How does a small protein grip a run of β-strands where greasy side chains sit beside arginines, a glutamine and exposed backbone? It has to cover the nonpolar surface while leaving the polar groups with partners. That is the problem posed by this site on a polysaccharide biosynthesis/export family protein from Verrucomicrobiae.

The target: MAASQADNGTIKVGDELELFVTEDPVFNGRYLVRERGDIIIPDIGRIQLQGLNVESAERRVESRLEQGQIKDATVILDRIRDTGPGPAVAGASRMLVYMTGAVQKPGQHMLTVPEGRPLGVYEAILISGGTGRFADEQKVHVLRMDAKRVRHRIPVNIKLIRQGETPDPAIGQGDVVVVPEKVFGF

The starting design, a 68-residue minibinder with a leading loop and two helices: NAAFAADPGGRYFFTLDEQIAMLRDFIEFFEEQREQGGDDSEEERRELENVIAMLKQILERLLERRRQ

Predicted complex (target, then binder):
Amino acid sequence: MAASQADNGTIKVGDELELFVTEDPVFNGRYLVRERGDIIIPDIGRIQLQGLNVESAERRVESRLEQGQIKDATVILDRIRDTGPGPAVAGASRMLVYMTGAVQKPGQHMLTVPEGRPLGVYEAILISGGTGRFADEQKVHVLRMDAKRVRHRIPVNIKLIRQGETPDPAIGQGDVVVVPEKVFGF
Amino acid sequence: NAAFAADPGGRYFFTLDEQIAMLRDFIEFFEEQREQGGDDSEEERRELENVIAMLKQILERLLERRRQ
Repeated sequence: MAASQADNGTIKVGDELELFVTEDPVFNGRYLVRERGDIIIPDIGRIQLQGLNVESAERRVESRLEQGQIKDATVILDRIRDTGPGPAVAGASRMLVYMTGAVQKPGQHMLTVPEGRPLGVYEAILISGGTGRFADEQKVHVLRMDAKRVRHRIPVNIKLIRQGETPDPAIGQGDVVVVPEKVFGF
Repeated sequence: NAAFAADPGGRYFFTLDEQIAMLRDFIEFFEEQREQGGDDSEEERRELENVIAMLKQILERLLERRRQ
């Protein structure tokens, strides 16, 4: 039984999609395909995606973004797959992430994925030892590879997250978290 | 996948070979991005170089562990 017929490349209700918009990273993030077959992008609205292949879905999202604030949108959509358990380790899911910049413990971190919810970027930083001295917590970002092997920046304002003003976005396998130092004189 | 002798509790959650393979692929990815990023700012280029250097240092440590 090959897996080919189980995944024909079309978007289905319940899929989680990771969206990358090169021209405006504010739209970068994960979007659930709701029961009506759509996703909701803040300030853009509902976009019907069920039944489209990924390439067609990218064009549709591009078109909707171009009707608004972006002249020539470049959209990458990745379907987030539930691949089942990770390596055969005592029932816990793990991910590898990388911390660099003004962090206490730069390098590779193996993190436990919480049951029933995503691990947050700020949460991951704290588990990994926290930010270092002179961290510019407002300019943190994540470097993430999409399914087409293109690098994207996902901005993460730790200060706002800590203050409870924005949600903590999900961190993912292979993410590189960059914590810049503050630049004095600006 | 079983109990290992290395770090906290003597366990790895990815095999050493899997981690090495993932790092090699990831380094290649960032090197390709550096080569294709002709419009990158100096800051963006420096960031990529720093990430590549970090990943290579991690890879060197993992390769050393595998030799043991």

Every structure here is computed, and every effect comes from comparing predicted interfaces rather than from measurement. Each round mutates the parent sequence, the best binder so far. Residues belong to the binder unless marked as the target's.

## Round 1: L23H+F29Y

Benchmarked against the parent sequence, L23H+F29Y ranks far lower for predicted binding. Both positions lie in helix 1, where L23 rests against target Y98 and F29 covers target M145, R149, V150 and R151. The variant cannot be placed reliably on the target, so there are no new contacts to show which mutation does the damage.

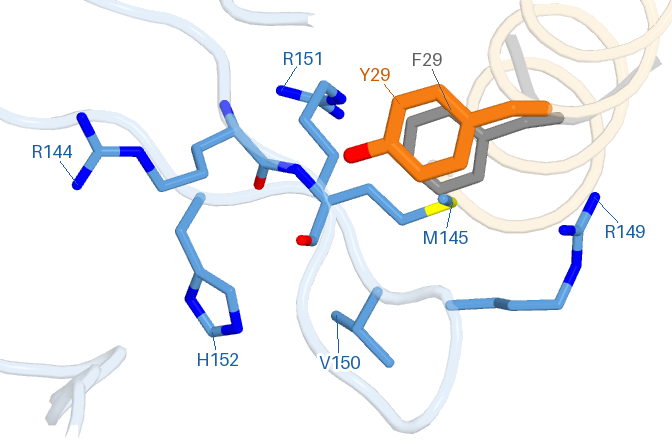
F29Y laid onto the parent's pose near target M145 and R149 to R151, with the old side chain gray, the new one orange and target residues blue. Only one of the repeated predictions is pictured each time, with dashes for its possible hydrogen bonds; only those that persist from model to model count as bonds in the text.

## Round 2: E18I+Q19Y+F29E+Q33D

If helix 1 takes on E18I+Q19Y+F29E+Q33D, binding is expected to be severely impaired. The new contacts look attractive: E29 and D33 form salt bridges with target R149 and R151, respectively, while I18 reaches target Y31 and Y19 adds target L96. But the binder shifts, and F14 leaves target R94, M95 and L96. Charge pairing may be poor compensation for the lost aromatic packing.

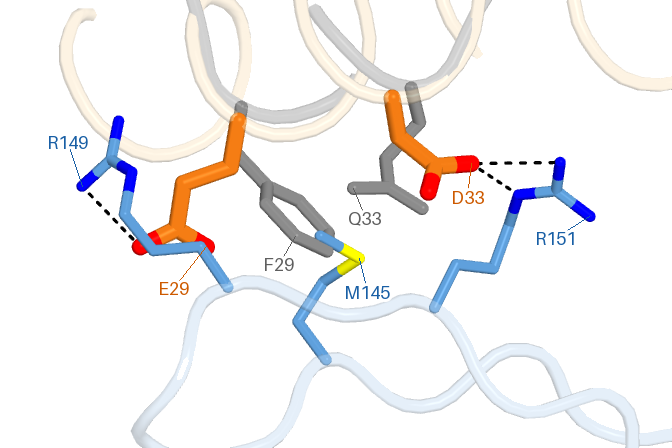
F29E+Q33D beside target M145, R149 and R151.

## Round 3: A5L+F26Q

Judged against the parent sequence, A5L+F26Q confers improved predicted binding. Loop position 5 has no lasting contact before or after. In helix 1, Q26 keeps the packing against target Y98 and replaces a nonpolar contact at target G174 with a hydrogen bond to its backbone. Giving that backbone an amide partner is a plausible source of the gain, though F26Q is not tested alone. Both mutations carry forward.

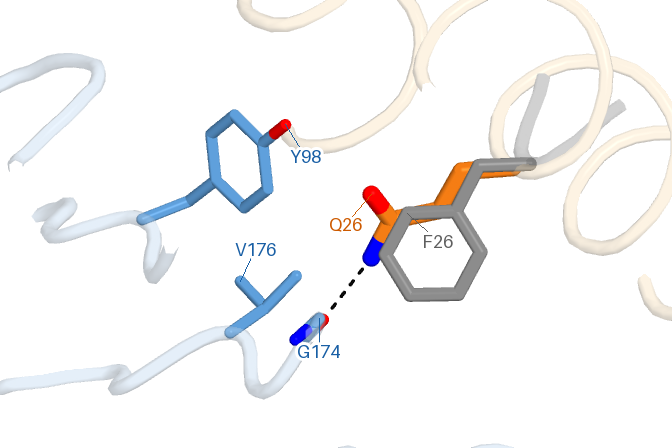
F26Q with target Y98, G174 and V176.

## Round 4: N1D+Y12K

The leading loop is changed by N1D+Y12K, and what follows is enhanced binding in the model. Y12 only grazes target R94, whereas K12 lies against target G91 and hydrogen-bonds to its backbone. The pose adjusts, bringing A6 onto target A170 and I171 and pairing the backbones of D7 and target Q173. Position 1 stays unengaged. Together the mutations seem to seat the loop better, and both are kept.

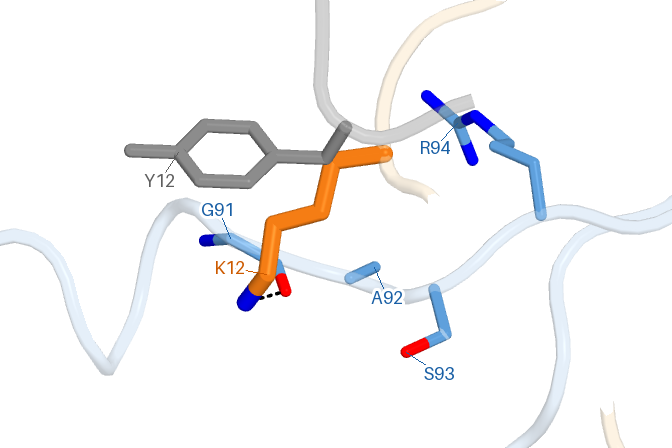
Y12K alongside target G91 to R94.

## Round 5: R11W+F29D

For R11W+F29D, computed binding is much lower. The backbone hydrogen bond between loop residue R11 and target R94 gives way to glancing tryptophan contacts. D29 pairs with target R149 but no longer covers target V150 and R151, and as the binder shifts, the recent A6 and D7 contacts disappear. Once again, an acid looks like a poor substitute for the ring at 29, although R11W may share the blame.

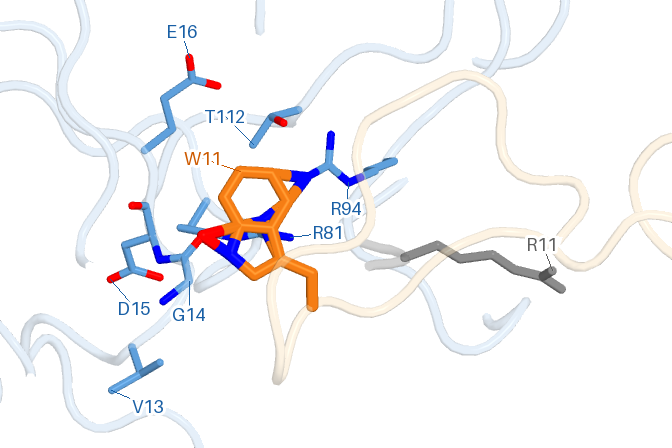
R11W among target residues including E16, R81 and R94.

## Round 6: L5K+F14Y

Set beside the parent sequence, L5K+F14Y ranks about equally for predicted binding. Either residue at 5 merely brushes target R144. Further along the loop, Y14 keeps its ring against target R94, L96 and M110 and adds hydrogen bonds to target Q173 and the R94 backbone. Losses may offset these, since A6 leaves target I171 and K12 loses its bond to target G91. The parent sequence stays.

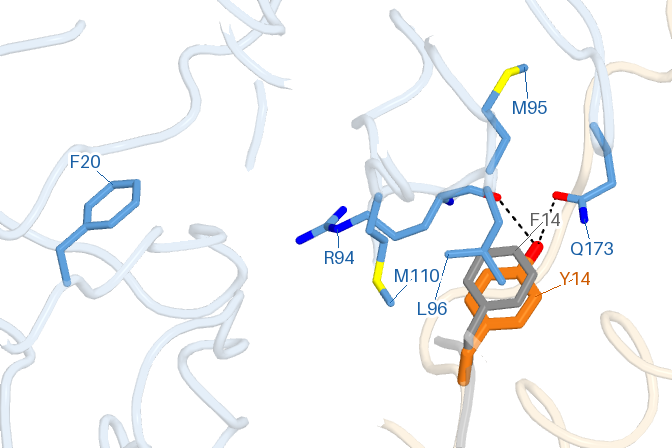
F14Y with target R94, M95, L96, M110 and Q173.

## Round 7: A2D+K12Y+F29Y+R65P

With A2D+K12Y+F29Y+R65P, engagement is predicted to be badly impaired. The binder sits differently altogether: D2 pairs with target R151, residue 12 moves from target G91 to K105, Q108 and H109, and Y29 has no stable partner. Position 65 makes no steady contact either way, but proline lacks the backbone NH that helices use and could disturb the end of helix 2. No single cause can be picked out.

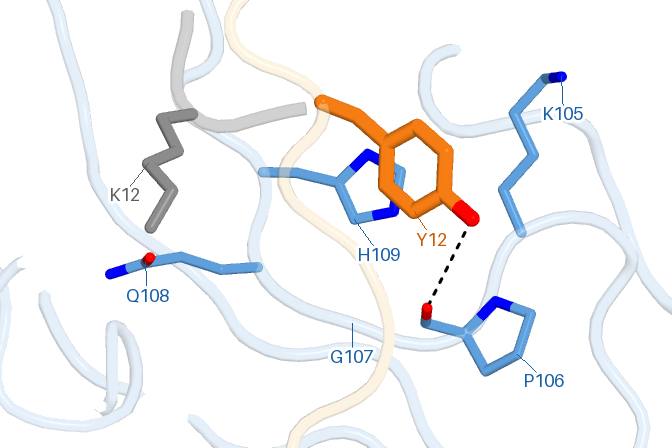
K12Y next to target K105 to H109.

## Round 8: Q19G+M54L

Relative to the parent sequence, Q19G+M54L confers sharply diminished binding in the model. L54 in helix 2 still meets target T100, as methionine does. The visible loss is in helix 1, where glycine gives up the hydrogen bond from Q19 to target Q108. Glycine also tends to loosen helices, making it the likelier culprit, though the shorter, branched side chain at 54 could contribute.

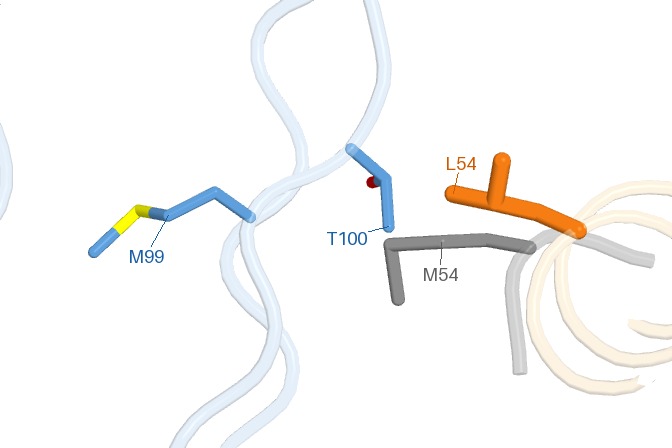
M54L beside target M99 and T100.

## Round 9: F4Y+G10W+F13H+D25K

The binder receives F4Y+G10W+F13H+D25K, and the predicted result is a large impairment. D25K removes helix 1's salt bridge to target R149 and puts a like charge in its place. In the loop, Y4 loses the hold of F4 on target R144 and H152, while W10 and H13 find nothing firm. The pose shifts and the A6 and D7 contacts go, so both charge reversal and a displaced loop may matter.

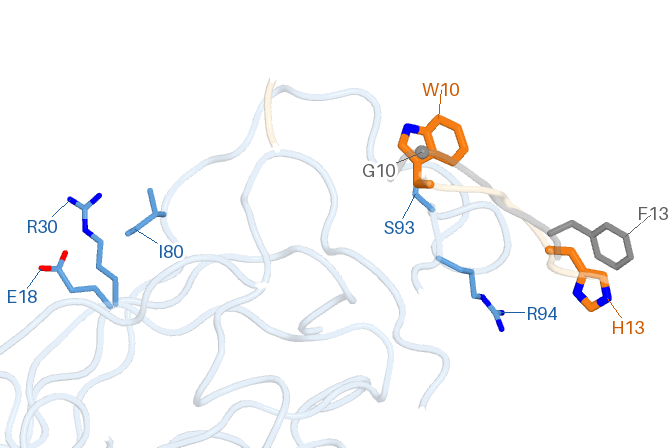
G10W+F13H near target E18, S93 and R94.

## Round 10: F4I+F13H

For F4I+F13H, modelled binding is about steady. I4 preserves both the backbone hydrogen bond to target R144 and the packing against target H152, suggesting that these do not require a ring. Position 13 gives up only a faint touch on target E18. Neither mutation is adopted.

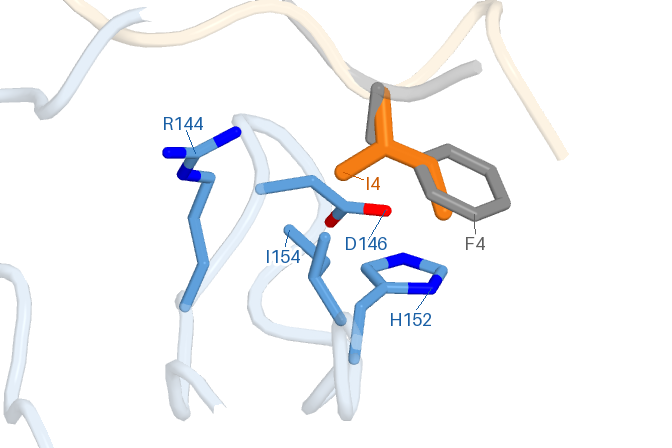
F4I with target R144, D146, H152 and I154.

## Round 11: F4Y+F29Y

Compared with the parent sequence, F4Y+F29Y ranks about the same for predicted binding. Y29 still covers target M145, R149 and V150 and adds a hydrogen bond to the V150 backbone. Meanwhile, Y4 only skims target R144, and Q19 trades its bond to target Q108 for packing against target L96. Tyrosine can evidently fit at 29, which points suspicion at its companions in rounds 1 and 7. The parent sequence is retained.

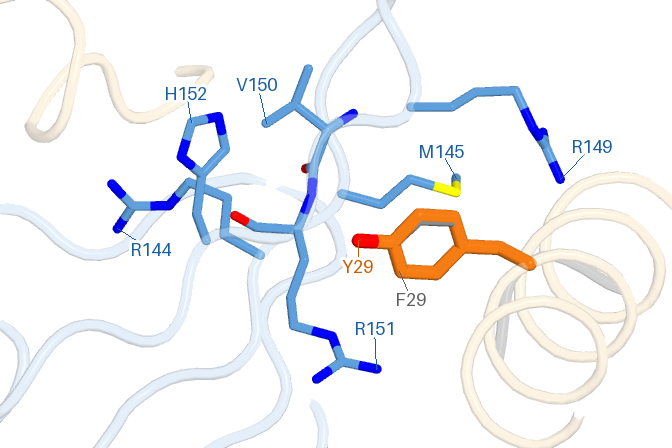
F29Y with target M145, R149, V150 and R151.

## Round 12: Q19F+Q26E

If the binder takes on Q19F+Q26E, its engagement is expected to suffer greatly. No dependable pose emerges, so only the old contacts offer clues. Phenylalanine cannot supply the side-chain hydrogen bond that Q19 makes to target Q108. Glutamate has nearly glutamine's shape but lacks its hydrogen-bond donor, and its charge may sit poorly between target Y98 and G174.

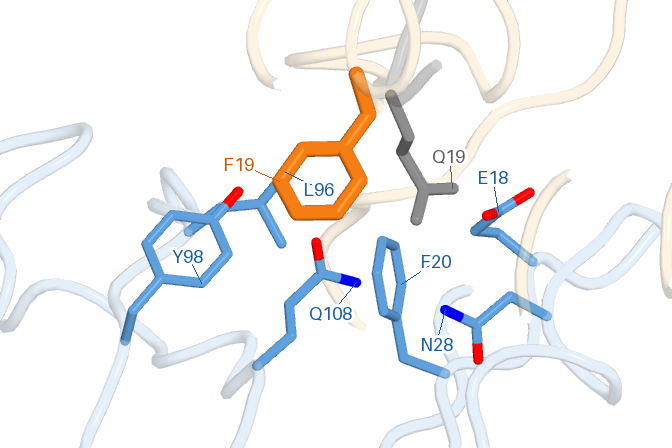
Q19F laid onto the parent's pose near target L96, Y98 and Q108.

## Round 13: L5Y+Q26H+D40N+R65H

Weighed against the parent sequence, L5Y+Q26H+D40N+R65H confers essentially no change in computed binding. H26 matches glutamine by resting against target Y98 and bonding to the target's G174 backbone. Between the helices, N40 loses a salt bridge to target R151, which may therefore be dispensable. Y5 hardly reaches the target and H65 stays clear. None of these is kept.

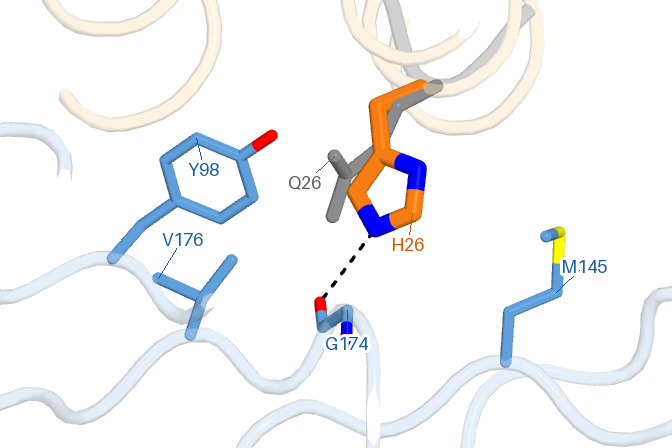
Q26H with target Y98, M145, G174 and V176.

## Round 14: Q19R+L23T+D25E+I58V

The helices are changed by Q19R+L23T+D25E+I58V, and predicted binding is enhanced. R19 lies along target L96 and Q108, bonding to the latter through both side chain and backbone. T23 keeps leucine's contact with target Y98 and adds hydrogen bonds to target Y98 and Q108. The longer E25 retains the salt bridge to target R149 while reaching target M145.

In helix 2, the smaller V58 lets go of target Y98, but M22 and M54 now settle against that ring. Combining packing with polar bonds appears to suit this mixed surface, though the credit belongs to the set. All four mutations carry forward.

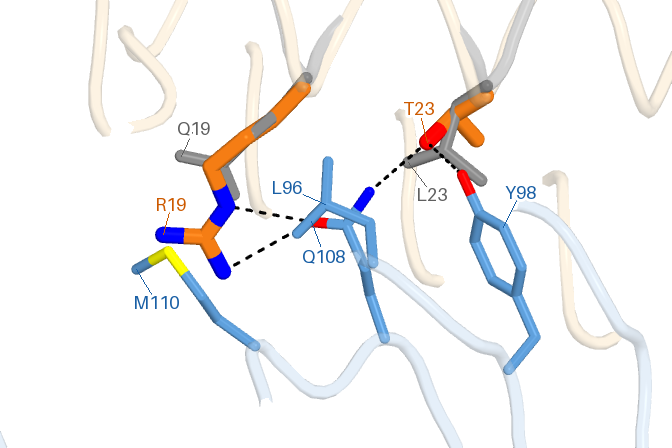
Q19R+L23T with target L96, Y98, Q108 and M110.

## Round 15: D7L+F14E+Q33P+R65Q

For D7L+F14E+Q33P+R65Q, expected binding is lower. F14 nestles among target R94, M95, L96, M110 and Q173, and E14 holds none of them, probably because a carboxylate is ill suited to that largely greasy patch. P33 loses glutamine's hydrogen bond and packing at target R151 and may distort helix 1. The pose shifts, with positions 7 and 65 unengaged before and after.

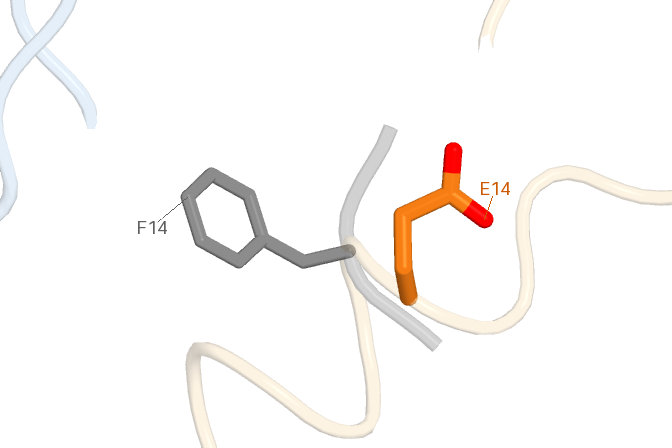
F14E, with no target residue near enough to be drawn.

## Round 16: R19L+L55Y

Benchmarked against the parent sequence, R19L+L55Y ranks far lower for modelled binding. L19 still touches target L96 but loses all contact with target Q108. In helix 2, Y55 keeps target Y98 and adds target V176, yet M22 comes off target Y98 and F14 slips from target M95 and Q173. Lost hydrogen bonds, crowding by the larger tyrosine, or both could explain the drop.

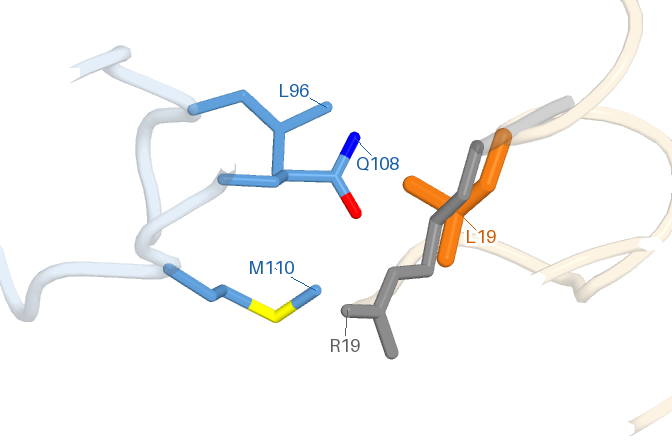
R19L beside target L96, Q108 and M110.

## What this target wants

The best design is the one from round 14. It carries N1D+A5L+Y12K+Q19R+L23T+D25E+F26Q+I58V, has a confidently modelled interface, and ranks far above the start for predicted binding.

Its sequence: DAAFLADPGGRKFFTLDERIAMTREQIEFFEEQREQGGDDSEEERRELENVIAMLKQVLERLLERRRQ

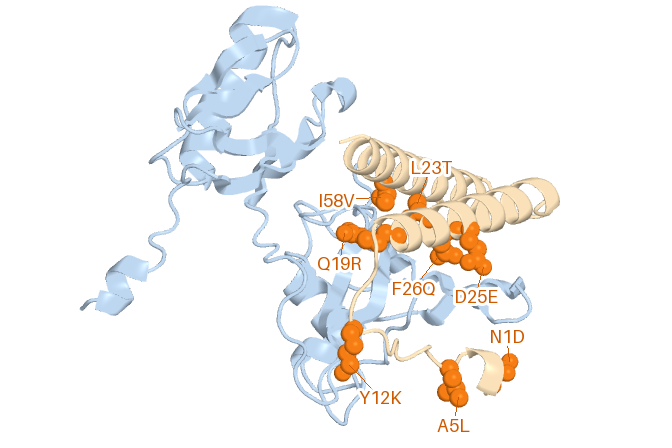
The final complex, with the target pale blue, the binder pale orange and side chains that differ from the start as orange spheres.

The predictions favor aromatic anchors at binder positions 14 and 29, the first against target L96 and M110, the second across target M145 and R149 to R151. Phenylalanine serves at both, and tyrosine is tolerated. Nonpolar M22, F30, V51, M54 and L55 cover the strands around target Y98 and V176, while E47 bonds to target H141 and the R11 backbone ties the loop to target R94.

Between the anchors, the models prefer side chains that both pack and hydrogen-bond: arginine at 19 for target Q108, threonine at 23 for target Y98 and Q108, and glutamine or histidine at 26 for the target's G174 backbone. Acids at 25 and 32 complement target R149, and Q33 meets target R151.

Because the mutations come in groups, the warnings are inferences. The predictions disfavor variants with acids in place of the anchors, a positive charge at 25, histidine at 23, glutamate at 26, proline in a helix, or a residue at 19 with no polar group to offer target Q108. Above all, they favor adding polar bonds while keeping the packing intact.